# Minibinder swaps against UPF0102 protein amb4503

Target, UPF0102 protein amb4503: MNSAPPSRAHQAAQRRGKVAEGLAALWLRLKGYGILAKGLKSGRGSGAGEVDLVARRGDLVAFVEVKSRATLDQAIESLTPFQRQRIERAAAAFLARRPELASCGVRFDMVLVAPWRLPRHIPDAWRID

Starting minibinder: MSKEEKRRRKIDRTARKMLYLYLEYNGPDDGKPLSKSEYDKYFAYYKEQVKIALDEYEKRLKR

Modelled complex:
């Protein structure tokens, strides 16, 4: 069977994800963060890493996942251990290339975006133990 | 321009950016343009929320 072309719904979801990333970045800048990267990717296959935003405020670097969810409970449910590991791998790769950031603290955050609602920034959404 | 006026303009500019991004987020897939009253309501809401966020950030800086 031939594969179908990307649907209109799929393309709309990708566009919303990009706009949601922009909303999150704008919100974080209001809170004093500088945005160091957007759409960061590293590696391939099961070792691949990906994080939506990298933000810095003072001596803290936050690796931020942007979720298009209406509630915190829904966003937490969607943040699986597998997804956390992917974000952690992207964080490690990012920091490895930037020795000036080596002494910064590292935090993993989430930003929730939903239609018309204020972005909700959840600092320290999970920790690497 | 005074510090207070600069802050007010930042709040207005940021709220307009947010409203514009939410209009794009909802996009042509979701329907009609906003009426003037709907626009004014969302703009006022975003202005209030931006002000709250800046107040919280500024409180942290004073520690």
């Amino acid at each position: 069977m031939n594969s179908a072309p990307p649907s209109r719904a799929h393309q709309a979801a990708q566009r919303r994800g990009k706009v949601a990333e922009g909303l999150a970045a704008l919100w974080l800048r209001l809170k004093g963060y500088g945005i160091l990267a957007k759409g960061l990717k590293s590696g391939r296959g099961s070792g691949a890493g990906e994080v939506d935003l990298v933000a810095r405020r003072g001596d803290l670097v936050a690796f931020v996942e942007v979720k298009s969810r209406a509630t915190l409970d829904q966003a937490i449910e969607s943040l699986t251990p597998f997804q956390r590991q992917r974000i952690e791998r992207a964080a490690a790769a990012f920091l490895a290339r930037r020795p000036e950031l080596a002494s910064c603290g590292v935090r993993f955050d989430m930003v929730l975006v939903a239609p018309w609602r204020l972005p909700r920034h959840i600092p320290d959404a999970w920790r690497i133990d | 321009m005074s510090k207070e006026e600069k802050r007010r303009r930042k709040i207005d500019r940021t709220a307009r950016k947010m409203l514009y991004l939410y209009l794009e987020y909802n996009g042509p897939d979701d329907g009609k343009p906003l009426s003037k009253s709907e626009y004014d309501k969302y703009f006022a809401y975003y202005k209030e929320q931006v002000k709250i966020a800046l107040d919280e950030y500024e409180k942290r800086l004073k520690r």

All structures here were predicted, and every statement about binding rests on their computed interfaces rather than on measurement.

## L23->P

The swap L23->P, in the binder's first helix, caused a large decrease in predicted affinity. The leucine had rested against the target's W116, but the proline mutant could not be placed on the target with confidence, so its contacts were unknown. Proline lacks the backbone NH that a helix needs for hydrogen bonding, and it may have distorted a stretch that carried much of the interface. The starting sequence remained the working design.

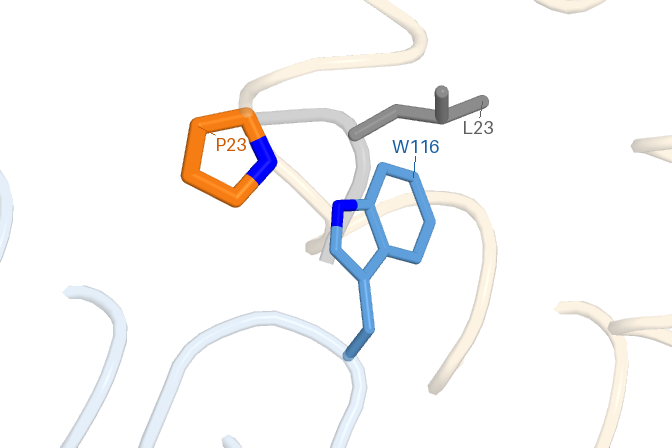
L23->P near the target's W116, with the mutant laid onto the earlier design's pose and the old side chain in gray, the new one in orange and the target in blue. Dashes in these pictures mark polar contacts in a single prediction; the text follows the consensus of the predictions, so the two can differ.

## L54->V

Predicted affinity was essentially unchanged by L54->V, in the binder's second helix. Leucine only grazed the target's L30, and the shorter valine did the same, which suggested that this side chain contributed little. Elsewhere, binder Y22 lost contact with target P115, binder A53 with target W27, and the backbone of binder E24 no longer hydrogen bonded to target R15. These losses had no evident cost. The swap was not kept.

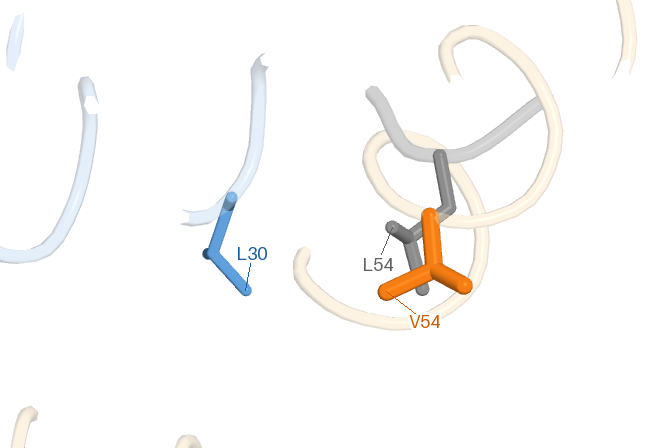
L54->V beside the target's L30.

## P28->L and A53->V

This mutant combined P28->L, in the loop between the binder's helices, with A53->V, in the second helix, and its predicted affinity increased. P28 had made only marginal contact with the target's R15, whereas leucine lay against the target's W116. At position 53, alanine had reached target W27, and valine extended that contact to L30 and K31. Binder Y45 also came to rest on target L118, while binder Y46 lost its packing against W116.

Both swaps put more nonpolar surface against the target, a plausible source of the gain. Neither was tested alone, so the credit could not be divided. The double mutant became the working design.

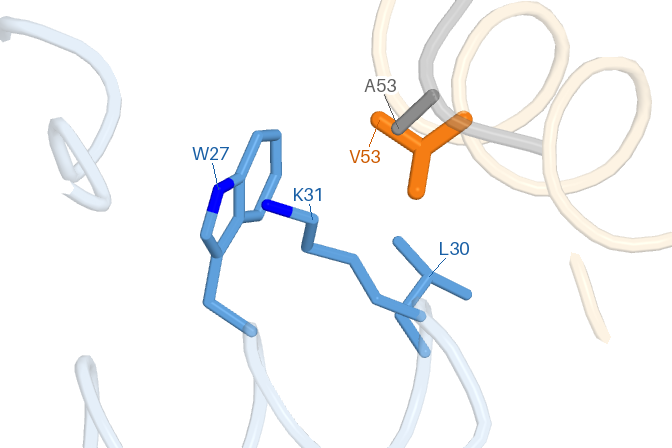
A53->V with the target's W27, L30 and K31.

## Y45->M

With Y45->M, in the binder's second helix, predicted affinity decreased. The tyrosine had packed against L118, in the target loop that also holds W116. Methionine gave up that contact and merely brushed W116. Although it is also hydrophobic, a narrow, flexible chain probably made a poorer cover for the leucine than a broad, rigid ring. Y45 was retained.

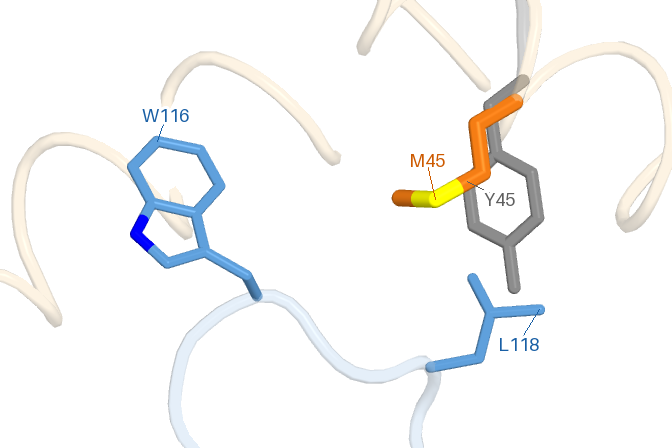
Y45->M near the target's W116 and L118.

## Y45->H and Q49->Y

Making Y45->H and Q49->Y together, a turn apart on the binder's second helix, decreased predicted affinity sharply. Both original residues had leaned on the target's L118. The mutant yielded no reliable bound structure, leaving no new contacts to compare. Histidine is smaller and more polar than tyrosine and may have covered L118 poorly, while a ring at position 49 may have crowded the site. Either swap or both could have been responsible, and neither was carried forward.

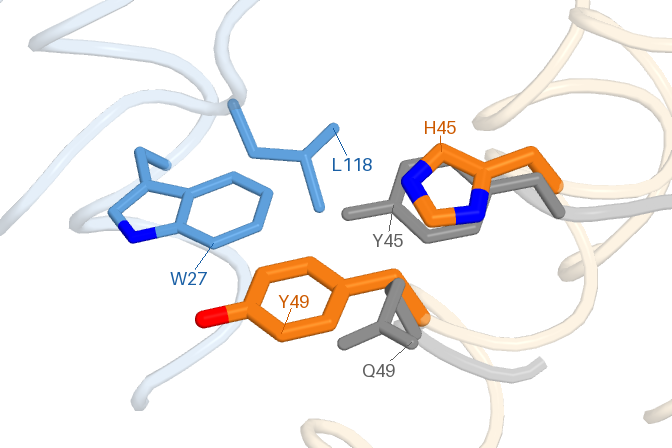
Y45->H and Q49->Y with the target's W27 and L118.

## E24->F

E24->F, toward the end of the binder's first helix, decreased predicted affinity. In the working design, the glutamate formed a salt bridge with the target's R15 and touched V19. Phenylalanine packed against both residues but could not pair with the arginine's charge, and the salt bridge from binder D29 to R15 disappeared as well. The added packing apparently did not make up for the lost charge pairing, so the glutamate stayed.

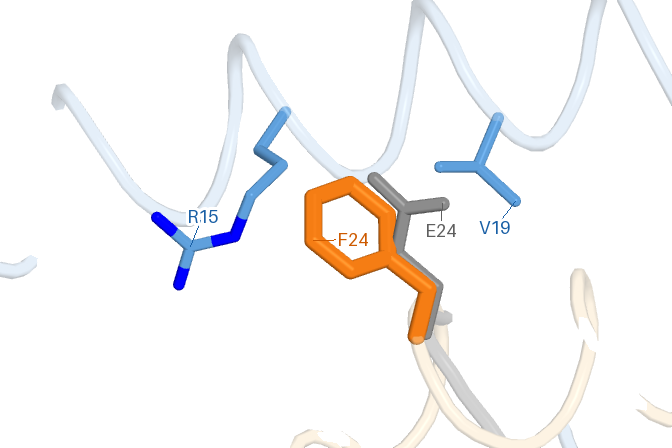
E24->F beside the target's R15 and V19.

## Y22->F

Predicted affinity also decreased with Y22->F, which removed a hydroxyl from the binder's first helix. The tyrosine had lain against target residues L23, P115, W116 and R117 and hydrogen bonded to the backbone of R117. Phenylalanine lost that bond and the P115 contact, while picking up L118 and P119. Binder Y46 also lost its hydrogen bond to the backbone of target W116.

The ring still had plenty to pack against, so the likely cost lay in the missing bonds to the target loop's backbone. The working design kept Y22.

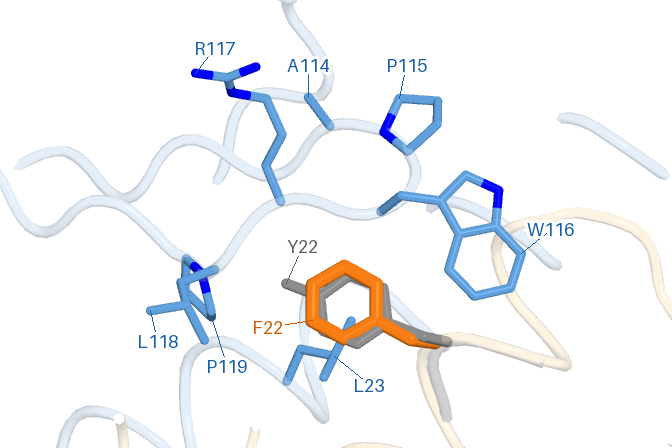
Y22->F with the target's L23 and the loop from A114 to P119.

## Q49->N

Shortening a side chain in the binder's second helix with Q49->N increased predicted affinity. Glutamine and asparagine both packed on the target's L118, so the contacts did not explain the difference. One possibility was that the shorter amide fitted more easily beside the leucine. This mutant became the working design.

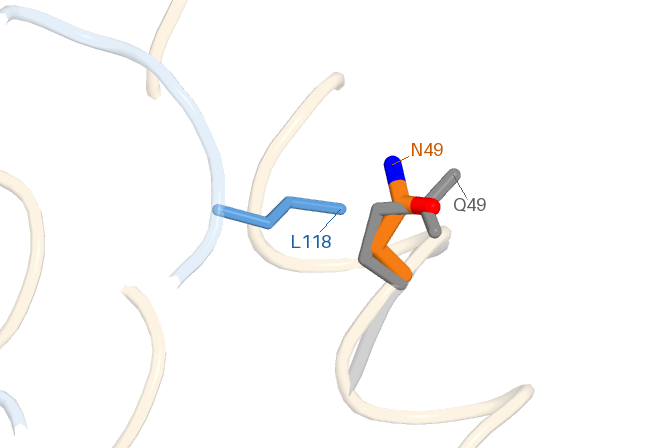
Q49->N next to the target's L118.

## N49->G

N49->G removed the side chain at the same position and increased predicted affinity again. Where asparagine had packed on the target's L118, glycine scarcely reached L118 or W27. The new contacts came from its neighbours: binder Y45 formed a hydrogen bond to the backbone of L118, and binder Y46 regained its packing against target W116.

Glycine usually destabilizes a helix, but here the extra room may have let the target loop settle against the two tyrosines. A preference for small residues would fit the whole series at position 49, including the tyrosine, although that was only tried alongside another swap. G49 was carried forward.

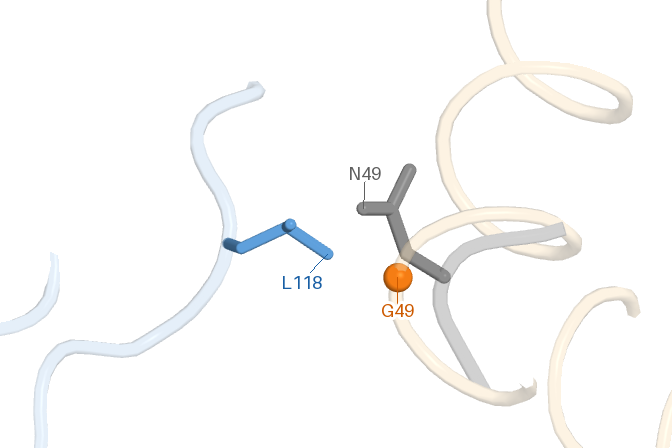
N49->G next to the target's L118.

## Y25->F

The swap Y25->F, near the end of the binder's first helix, left predicted affinity about level. Tyrosine had packed against the target's R16, V19, V113 and P115, and phenylalanine kept those contacts and added A114. In the starting complex, Y25 had also hydrogen bonded to target S68, but that bond was absent from the model used for this comparison. The ring seemed to do the useful work here, with the hydroxyl mattering less than at position 22. The working design stayed as it was.

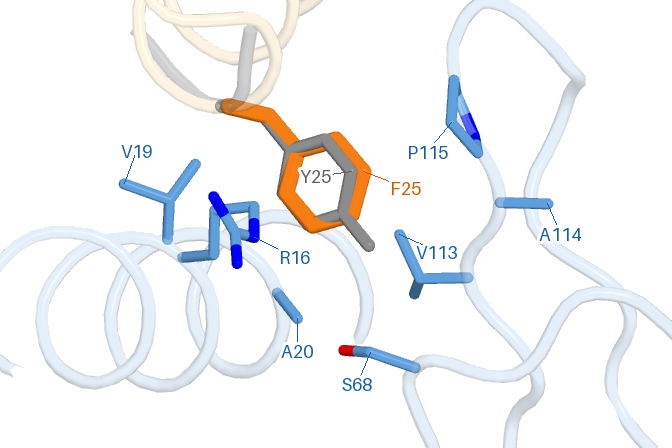
Y25->F among the target's R16, V19, A20, S68, V113, A114 and P115.

## L23->I

L23->I, in the binder's first helix, made no appreciable difference to predicted affinity. Isoleucine packed on the target's W116 as leucine had. The tryptophan evidently accepted either branched hydrophobic side chain, consistent with the idea that proline had caused trouble through the backbone. Leucine was left in place.

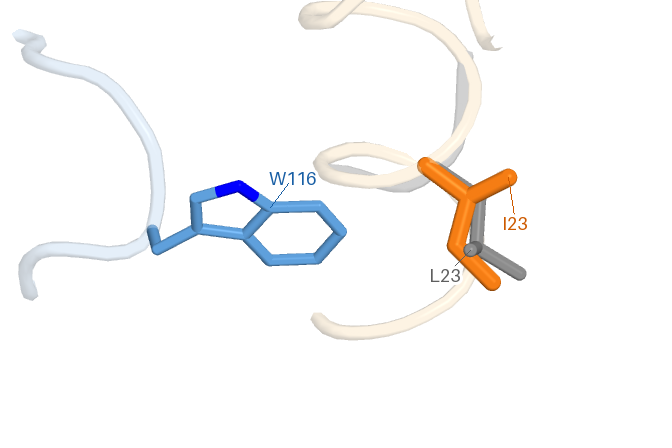
L23->I against the target's W116.

## N26->Y

Predicted affinity decreased with N26->Y, at the end of the binder's first helix. Asparagine had rested on the target's W116, and tyrosine reached both W116 and P115. Binder L28 gained a contact with target R15, while binder Y25 lost its contact with target V113. The bulky ring may have nudged Y25 out of position, or asparagine may have better suited the turn out of the helix, but the contacts gave no firm explanation. The swap was dropped.

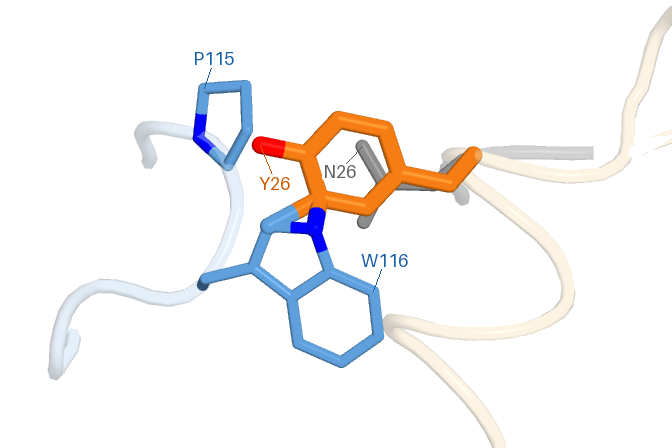
N26->Y with the target's P115 and W116.

## Y46->R

A large decrease in predicted affinity followed Y46->R, in the binder's second helix. The tyrosine had packed on the target's W116 and L118 and hydrogen bonded to the W116 backbone. Arginine kept both interactions with W116 but lost L118. In addition, binder Y45 lost its hydrogen bond to the L118 backbone, and binder Y22 lost contact with target P115.

Binder E24 gained packing and a salt bridge with target R15, and binder Y25 reached target A20, but these did not compensate. A flexible, charged side chain was probably a poor substitute for a ring among the loop's hydrophobic residues, and the nearby target R117 may have repelled it. Y46 remained in the working design.

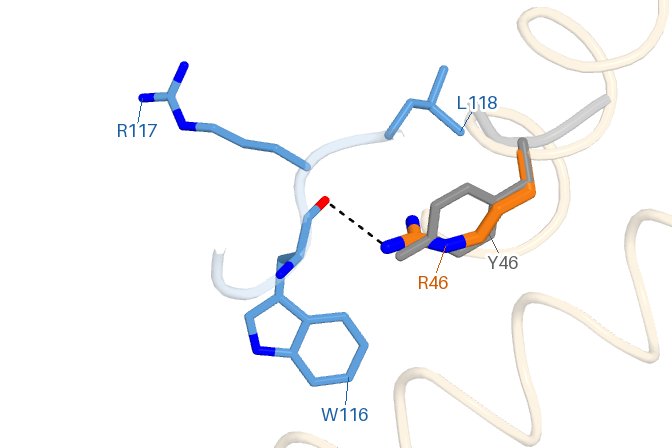
Y46->R with the target's W116, R117 and L118.

## Y57->R

Y57->R, late in the binder's second helix, increased predicted affinity. The tyrosine had packed on the target's K31 and G32, where a target helix ends. Arginine kept the G32 contact and hydrogen bonded to the backbone of target L30, while binder R60 gained a hydrogen bond to the backbone of target K31.

The C-terminal end of a helix exposes carbonyl oxygens and carries a partial negative charge, which probably made it a good partner for arginine. The swap entered the working design.

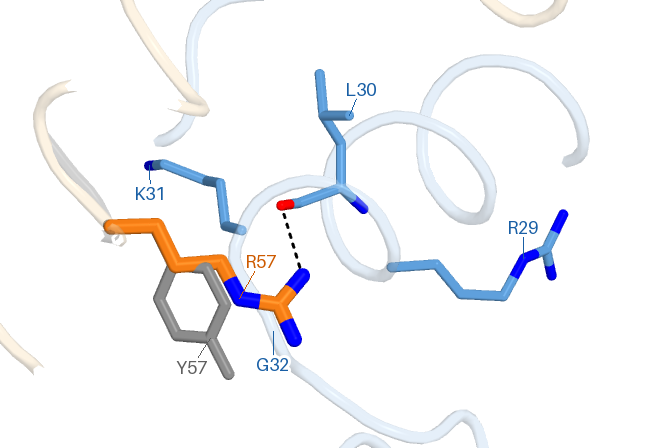
Y57->R with the target's R29, L30, K31 and G32.

## T14->V

Predicted affinity held steady with T14->V, in the binder's first helix. Threonine and valine have nearly the same shape, and each packed against the target's L26 and L30. Replacing the hydroxyl with a methyl group offered no clear advantage beside these leucines, and the swap was not adopted.

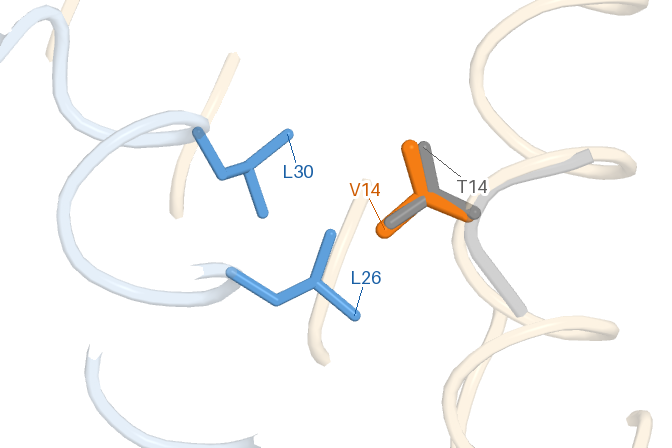
T14->V against the target's L26 and L30.

## E24->D

With E24->D, in the binder's first helix, predicted affinity showed little change. In this working design the glutamate touched the target's V19 but made no salt bridge. Aspartate kept the V19 contact and paired with target R15. The glutamate's own bridge to R15 had come and gone between models, so the two acids were probably near equivalents, each able to offer a charge that phenylalanine could not. E24 was kept.

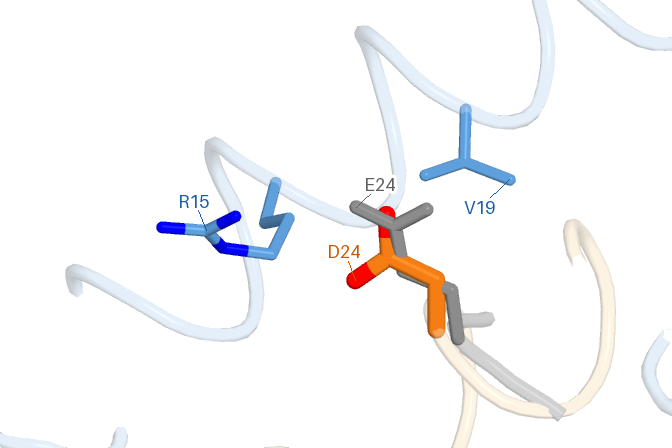
E24->D beside the target's R15 and V19.

## The resulting design

The best design was the working design reached with Y57->R: MSKEEKRRRKIDRTARKMLYLYLEYNGLDDGKPLSKSEYDKYFAYYKEGVKIVLDEREKRLKR

It differed from the start by P28->L, Q49->G (by way of asparagine), A53->V and Y57->R. Together these swaps gave a large increase in predicted affinity, and the interface was modelled with confidence.

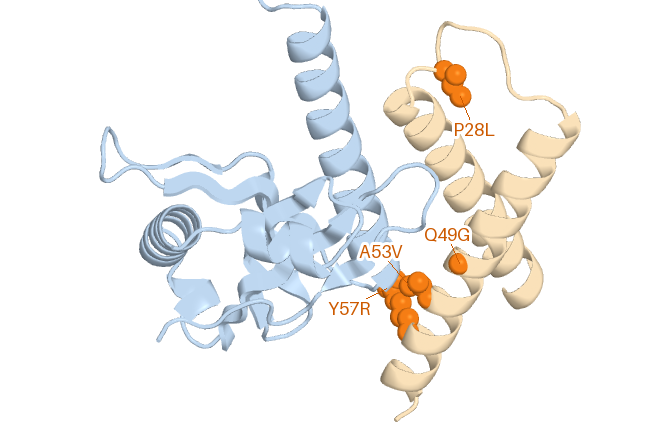
The whole final complex, with the target in pale blue, the binder in pale orange and the side chains that differ from the start as orange spheres.

## What the target wants from a binder

The predictions favored a close fit around the target loop from P115 to L118. Binder tyrosines at 22, 45 and 46 supplied both rings for packing and hydrogen bonds to that loop's backbone, and the small residue at 49, ideally glycine, appeared to give them room. Target W116 was also surrounded by binder L23, N26, L28, L34 and Y42, with isoleucine serving equally well at 23.

Along the target helix, the models favored an acidic residue at binder position 24 near R15, and accepted either tyrosine or phenylalanine at 25 against R16 and V19. Compact side chains suited the patch around target L26, W27 and L30: threonine or valine at 14, and valine at 53, whose benefit was only seen together with L28. At the end of that helix, arginine at binder position 57 was preferred to tyrosine.

The predictions argued against proline at 23, phenylalanine at 22 or 24, tyrosine at 26, methionine at 45, arginine at 46, and the pairing of histidine at 45 with tyrosine at 49. Touching more of the target was not enough, as the favored side chains were those whose size and polarity suited the surface they faced.